# Variants of a nanobody designed against ribonuclease VapC

The starting design was a 122-residue nanobody modelled against helices and adjoining loops of the bacterial ribonuclease VapC. All structures and binding outcomes were computed, and none was tested experimentally.

Target sequence: MKILDSDHCIAILRGRLDLQMQVGATEDLAVTSVSVAELMHGANRSQRPADNLARLDVLLAALVILPFDEATARRFGVLKAALEKSGSPLHDMDLQIASIALENNAPLVTHNRRHFSRIENLTREDWLAE

Starting design: EVQLVESGGGVVQPGGSLRLSCAASGFTISNYIMYWYRQAAGIERELIASIPSNGPALYVDSVKGRFTISRDNSENTMYLQMNSLRAEDTGLYYCAAWNFDAENFWEGRDYWGQGTLVTVSS

Modelled complex:
């Protein structure tokens, strides 16, 4: 299982991402509920929200949606405190996404490699770099 | 002139099959996300399937496993194979092409067909 962040979800919606080169036929793709919230916000504030929501819903129906639950919230608290203590804070949404990825032992697929490099033991992939 | 023209609609019994075509002229579909929508009488049209230029086809749950969207960029044409048709699949089927704005991905340019009628009745 691999977890897409919002930039990769957008790339799929735009038809700019060749999934056959990146994943096997049986590998599940997931998205966090935190990324879904970001996508829902973008679609709802657009000039054609009904059309964009329909397009988003078709994509989300093909993905496993991973919740921000108690286990991930506990990991979030540990990560946030550690990063503040080391002087390397990140935005709460990024930390929530990372906490979900760590709890699921799954790679986070993101183009925002710099933000997530501070998080120990987080496996990252970037399918938009090439 | 830019056009999308659907064909292949008709009357079919429940459990039957139809294959819809969407031929594009005046532009090439290779850079566009192609969509099938349907509209039953008195209801807002619904997106049922999408196929990007590079990536997997996606479906809503109500058609998944029964319908197959495909595209042939060399013939500038998109298809919808509809199997195991049900009465609730009755409606006007539209194809659409969408290309997102580079700076605002929720905005873009679209083209729409006029629709082809599918009637599923005994």
């Amino acid at each position: 299982m691999k977890i897409l962040d919002s930039d990769h979800c957008i790339a799929i919606l735009r038809g700019r991402l060749d999934l056959q080169m990146q994943v096997g036929a049986t590998e599940d793709l997931a998205v966090t509920s935190v990324s879904v919230a970001e996508l829902m916000h973008g679609a709802n504030r657009s000039q054609r929200p009904a059309d964009n929501l329909a397009r988003l819903d078709v994509l989300l129906a093909a993905l496993v949606i991973l919740p921000f639950d108690e286990a991930t919230a506990r990991r979030f608290g540990v990560l946030k405190a550690a990063l503040e203590k080391s002087g390397s804070p990140l935005h709460d949404m990024d930390l929530q996404i990372a906490s979900i990825a760590l709890e699921n032992n799954a790679p986070l697929v993101t183009h925002n490699r710099r933000h997530f490099s501070r998080i120990e033991n987080l496996t990252r992939e970037d399918w938009l770099a090439e | 002139e830019v056009q999308l023209v659907e064909s292949g609609g008709g009357v079919v019994q429940p459990g039957g099959s139809l294959r819809l075509s969407c031929a594009a002229s005046g532009f090439t579909i290779s850079n566009y996300i192609m969509y099938w929508y349907r509209q039953a009488a008195g209801i807002e049209r619904e997106l049922i399937a999408s196929i990007p230029s590079n990536g997997p086809a996606l479906y809503v749950d109500s058609v998944k496993g029964r319908f197959t969207i495909s595209r042939d960029n060399s013939e500038n044409t998109m298809y919808l194979q509809m199997n195991s048709l049900r009465a609730e699949d009755t409606g006007l089927y539209y194809c659409a092409a969408w290309n997102f704005d580079a700076e605002n991905f929720w905005e873009g340019r679209d083209y729409w067909g006029q629709g082809t009628l599918v009637t599923v009745s005994s």

Numbering is sequential along each chain, not an antibody scheme, and residues belong to the binder unless marked as the target's. In CDR3, W106 lay among target L39, G42, A43, S46, N52 and L56, F100 and F105 met target R14, and D110 paired with target R48. CDR2 rested on target G15, D18, L19, V58 and L59, while Y35, L47 and W98 gathered around target R55. Each step was compared with the working design, the best variant up to that point, and only improvements were carried forward.

(1) I33V left the nanobody a weaker predicted binder. I33, in CDR1, had rested against target R14, and valine may have been too short to do so. The variant could not be placed reliably, so its contacts were unknown.

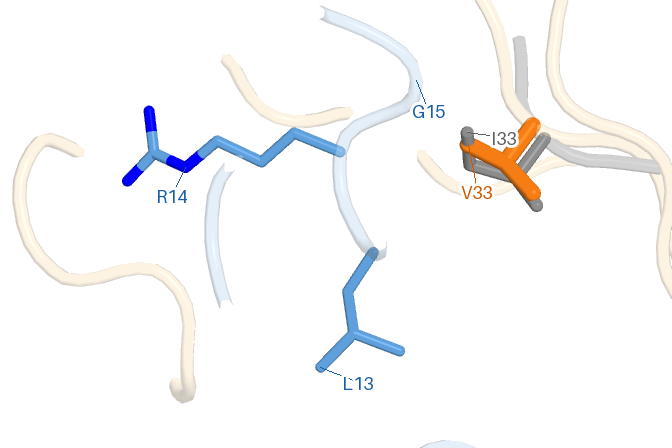
I33V near target L13, R14 and G15, with the old side chain gray, the new one orange and target residues blue. In every panel, a dashed line is a polar contact in that particular model; the text counts only contacts that most of the models share.

(2) With L58W, predicted affinity fell far below that of the working design. L58, in CDR2, had sat against the hydrophobic target residues V58 and L59. No dependable pose emerged, possibly because the indole was too bulky for this helical surface.

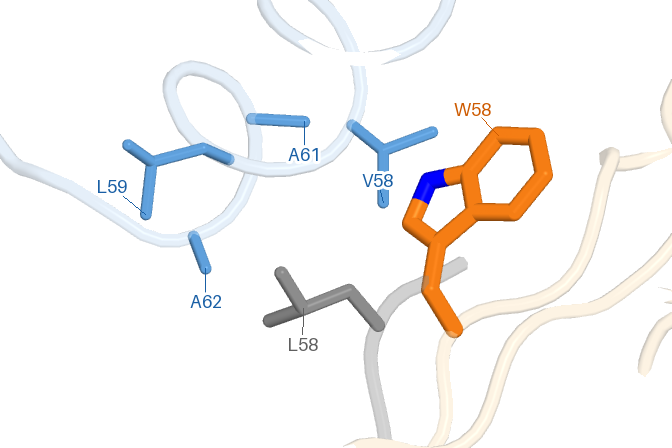
L58W beside target V58, L59, A61 and A62.

(3) Computationally, the binder carrying W106V bound less favorably than the working design. Tryptophan had spanned the site formed by target L39, G42, A43 and their neighbors, with a backbone hydrogen bond to target N52. Valine presumably filled too little of that space, although its placement was uncertain.

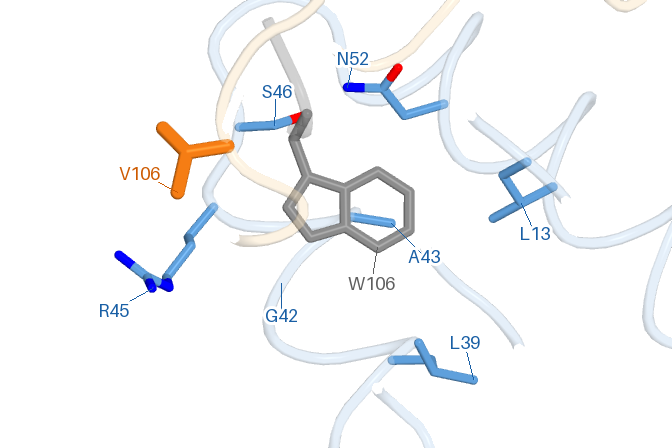
W106V among target L39, G42, A43, S46 and N52.

(4) G55V was a probable, and severe, impairment to binding. G55, in CDR2, had only grazed target L17, and the variant had no reliable pose, so contacts did not explain the loss. The loop may have needed glycine's small size or backbone freedom.

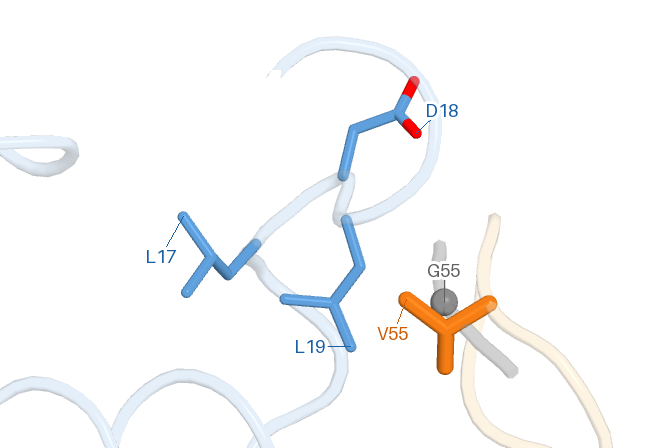
G55V near target L17, D18 and L19.

(5) Following N104D, the binder was expected to bind less tightly. N104, in CDR3, had been in marginal contact with target R14. An acid might seem suited to a nearby arginine, but no trustworthy pose resulted and the cause remained unclear.

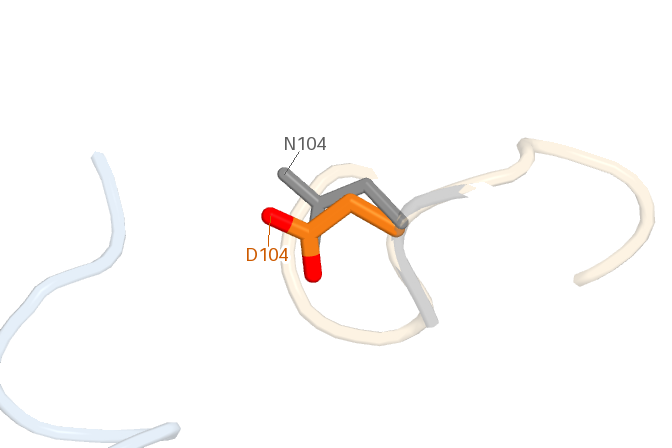
N104D, with no target residue close enough to be drawn.

(6) According to the prediction, L58M made the binder much worse at holding the target, and its position became uncertain. Together with L58W, this suggested that target V58 and L59 suited leucine's compact, branched shape, and that hydrophobicity alone was insufficient.

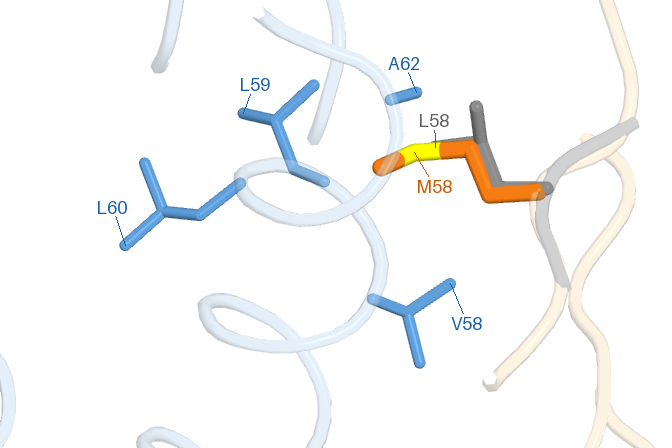
L58M, laid onto the earlier design's pose, beside target V58, L59, L60 and A62.

(7) S53G left a binder predicted to be weaker. S53 had scarcely reached target G15, and the variant could not be positioned with confidence. Glycine may have loosened CDR2, but the contacts offered no explanation.

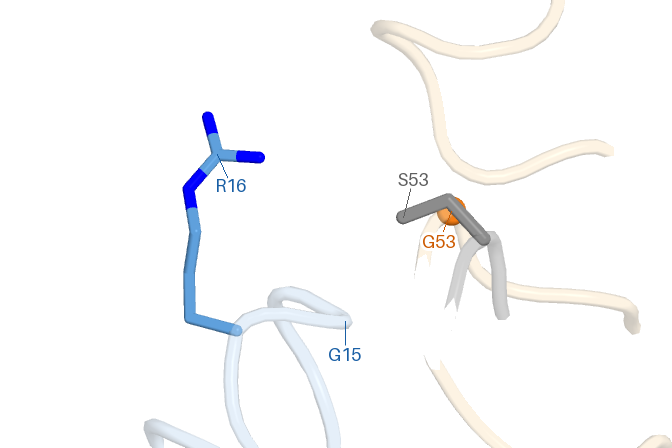
S53G near target G15 and R16.

(8) With P56L, predicted affinity improved over the working design. Proline and leucine both lay against target L19 from this CDR2 position. The longer aliphatic side chain plausibly made a better hydrophobic fit, and the mutation was kept.

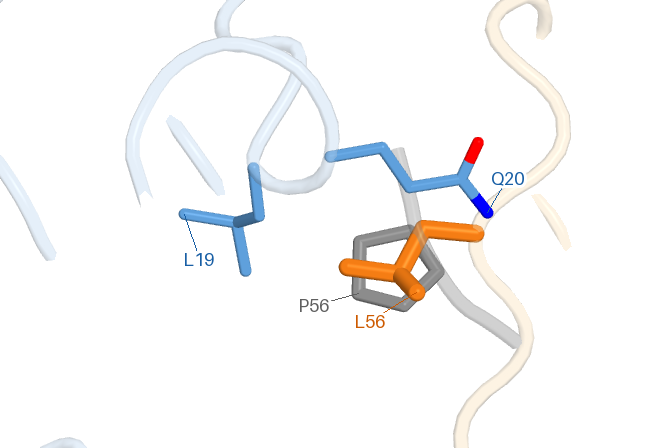
P56L beside target L19 and Q20.

(9) In the computation, the binder carrying F100Q bound more favorably than the working design. Phenylalanine had touched target L13 and R14, whereas glutamine stayed against target R14 and gained a backbone hydrogen bond to it. Elsewhere, D101 formed a salt bridge with target R16, N54 met target G15 and W98 met target N52, while I33 left target R14. A polar residue may have let CDR3 settle better beside these arginines. F100Q joined P56L in the working design.

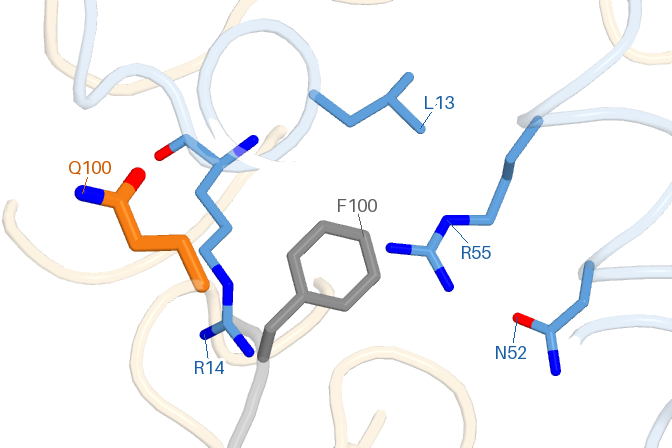
F100Q with target L13, R14, N52 and R55.

(10) D101T was a probable major impairment. The salt bridge to target R16 disappeared, and threonine only brushed target R14 and R16. Although I33 regained target R14, hydrogen bonds from Y35 to target R55 and from N54 to the target G15 backbone were lost, as was F105's packing against target R55. The charge pair appeared to steady the wider interface.

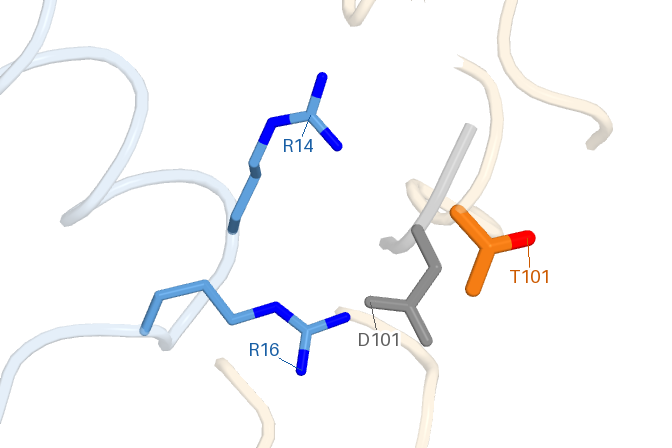
D101T near target R14 and R16.

(11) After Y35P, the binder was expected to bind far less tightly. Y35 had both lain against target R55 and hydrogen-bonded to it. Proline lacks the aromatic ring and hydroxyl and may also have distorted the strand, though no reliable pose was available to show this.

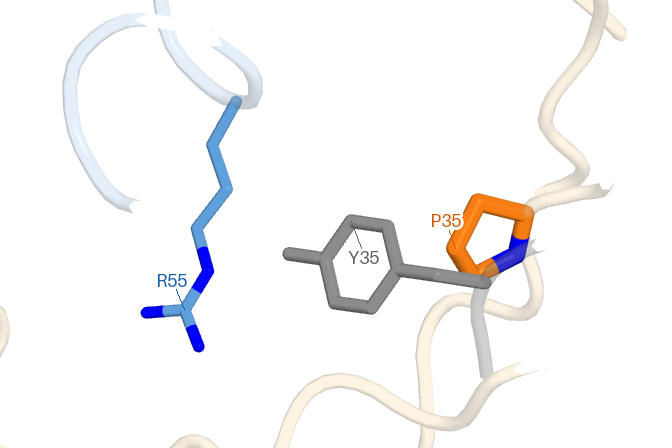
Y35P beside target R55.

(12) By prediction, W106K made the binder far worse at holding the target. Tryptophan had contacted target I10, L39, G42, A43, N52 and L56, a mostly nonpolar set. The variant found no convincing placement, consistent with a site preferring a broad ring to a slender, charged chain.

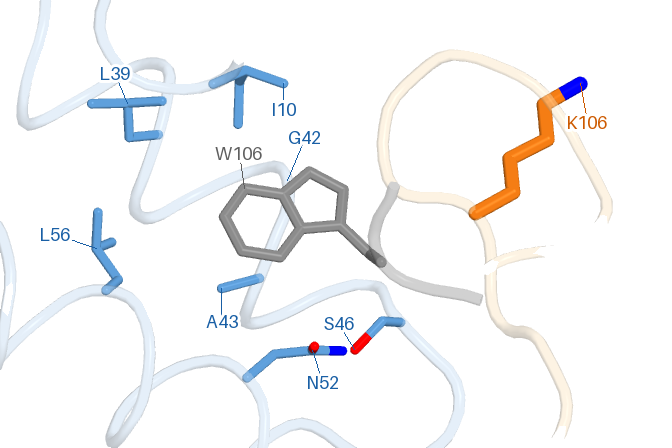
W106K, laid onto the earlier design's pose, among target I10, L39, G42, A43, N52 and L56.

(13) D110E left the nanobody a much weaker binder in the model. Aspartate had formed a salt bridge with target R48, while glutamate bridged both target R48 and R55. Each lay near the like-charged target D51. I33 regained target R14, but W98 lost its packing against target R48 and N52, and F105 against target R55. The longer acid may have gained its extra pairing at the expense of more valuable aromatic contacts.

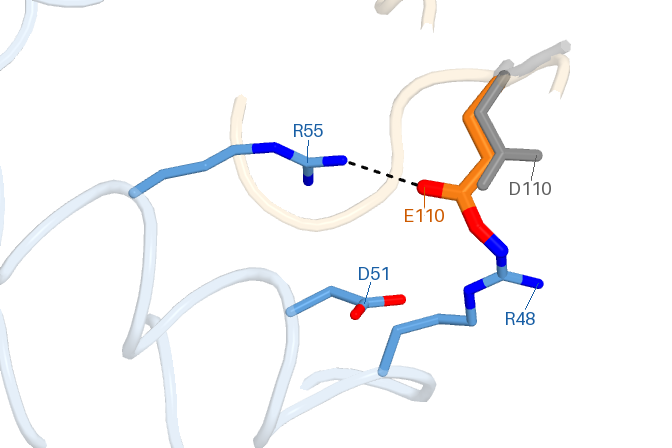
D110E with target R48, D51 and R55.

(14) With N104S, predicted affinity stayed about level with the working design. Both residues merely skimmed target R14, suggesting a peripheral position. W98 lost contact with target N52, and W106 with target L39 and L56, without evident cost. The mutation was not kept.

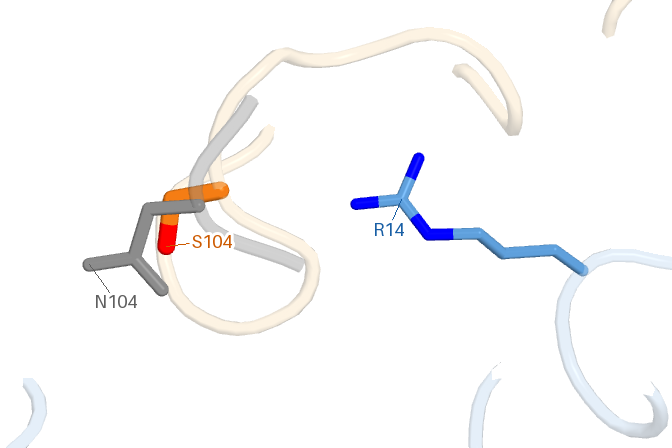
N104S near target R14.

(15) Computationally, the D101E variant bound less favorably than the working design. Glutamate preserved the salt bridge with target R16, but F105 no longer rested on target R55. The loss was milder than with threonine, suggesting that charge mattered most and length also counted.

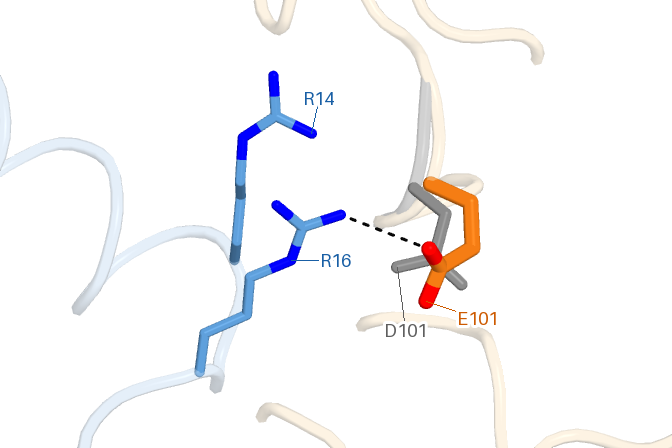
D101E near target R14 and R16.

(16) R109L was a probable improvement on this target. Arginine had hardly touched target R48, whereas leucine lay against it, and W106 regained target S46. Target R48 meanwhile lost its contact with W98, backbone hydrogen bond with G108 and salt bridge with D110. Removing a like charge and covering the target arginine's aliphatic stem may have outweighed those losses. The mutation was carried forward.

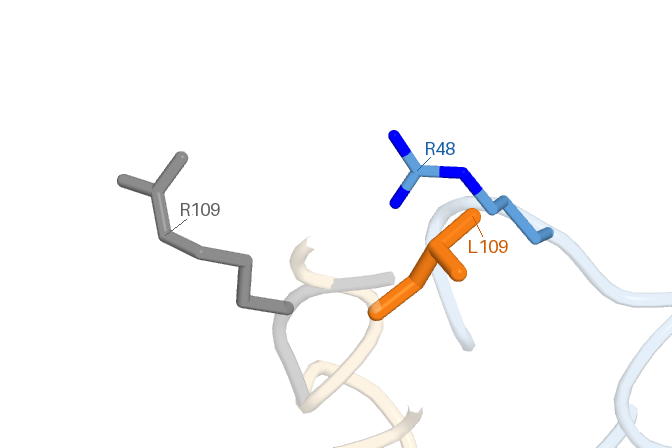
R109L beside target R48.

(17) Following W98Y, the binder was expected to bind much less tightly. Tryptophan had covered target D51, N52 and R55, but tyrosine reached only the last of these, and F105 lost its backbone hydrogen bond with that arginine. The smaller ring seemed unable to span this stretch of helix.

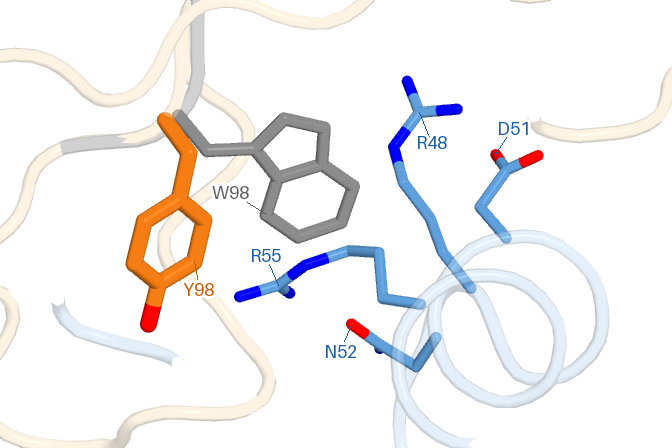
W98Y with target R48, D51, N52 and R55.

(18) According to the prediction, W106L made the binder far worse at holding the target. Tryptophan had nestled among target I10, G42, A43, S46, N52 and L56, and the variant could not be placed dependably. As with valine and lysine, the likely shortcoming was the absence of a large, flat indole.

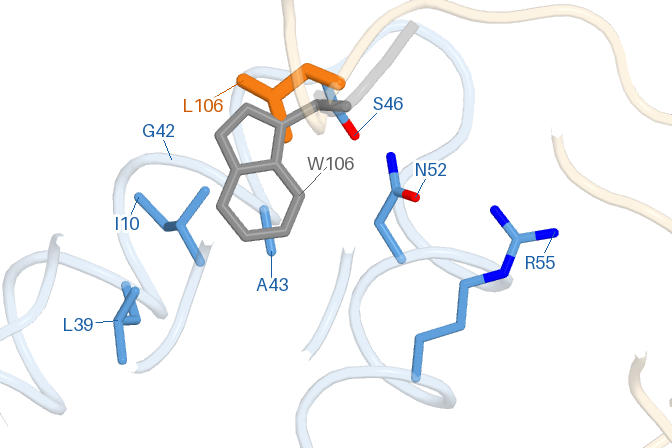
W106L among target I10, L39, G42, A43, S46 and N52.

The best design overall carried P56L/F100Q/R109L. It was predicted to bind far better than the starting design, and its interface was modelled with confidence.

Final design: EVQLVESGGGVVQPGGSLRLSCAASGFTISNYIMYWYRQAAGIERELIASIPSNGLALYVDSVKGRFTISRDNSENTMYLQMNSLRAEDTGLYYCAAWNQDAENFWEGLDYWGQGTLVTVSS

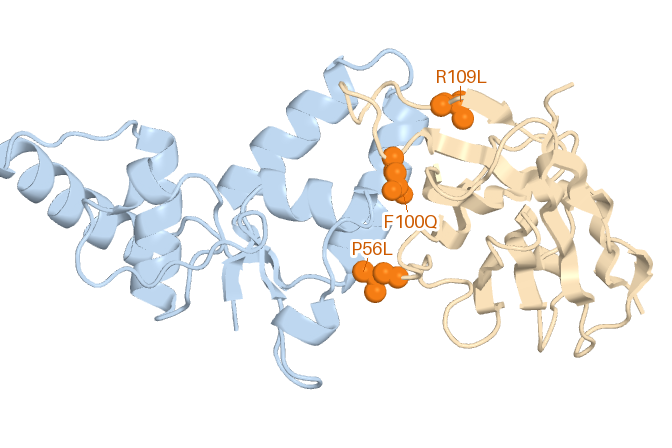
The final complex, with the target pale blue, the binder pale orange and the P56L/F100Q/R109L side chains as orange spheres.

Against this target, the predictions favored an aromatic core: W106 over target G42, A43 and N52, W98 across target D51, N52 and R55, and Y35 on target R55. F105 and the framework residues R45 and L47 also made contacts but were not varied. Around that core, leucine was preferred at position 56 against target L19, at 58 against target V58 and L59, and at 109 against target R48. The target loop bearing R14 and R16 was best matched by polar Q100 and the short acid D101.

The predictions disfavored shrinking the core aromatics, reshaping L58, removing the charge at position 101 and lengthening either D101 or D110, even when that added a salt bridge. I33 and the lightly contacting S53 and G55 were also best left unchanged, while position 104 tolerated neutral serine but not aspartate.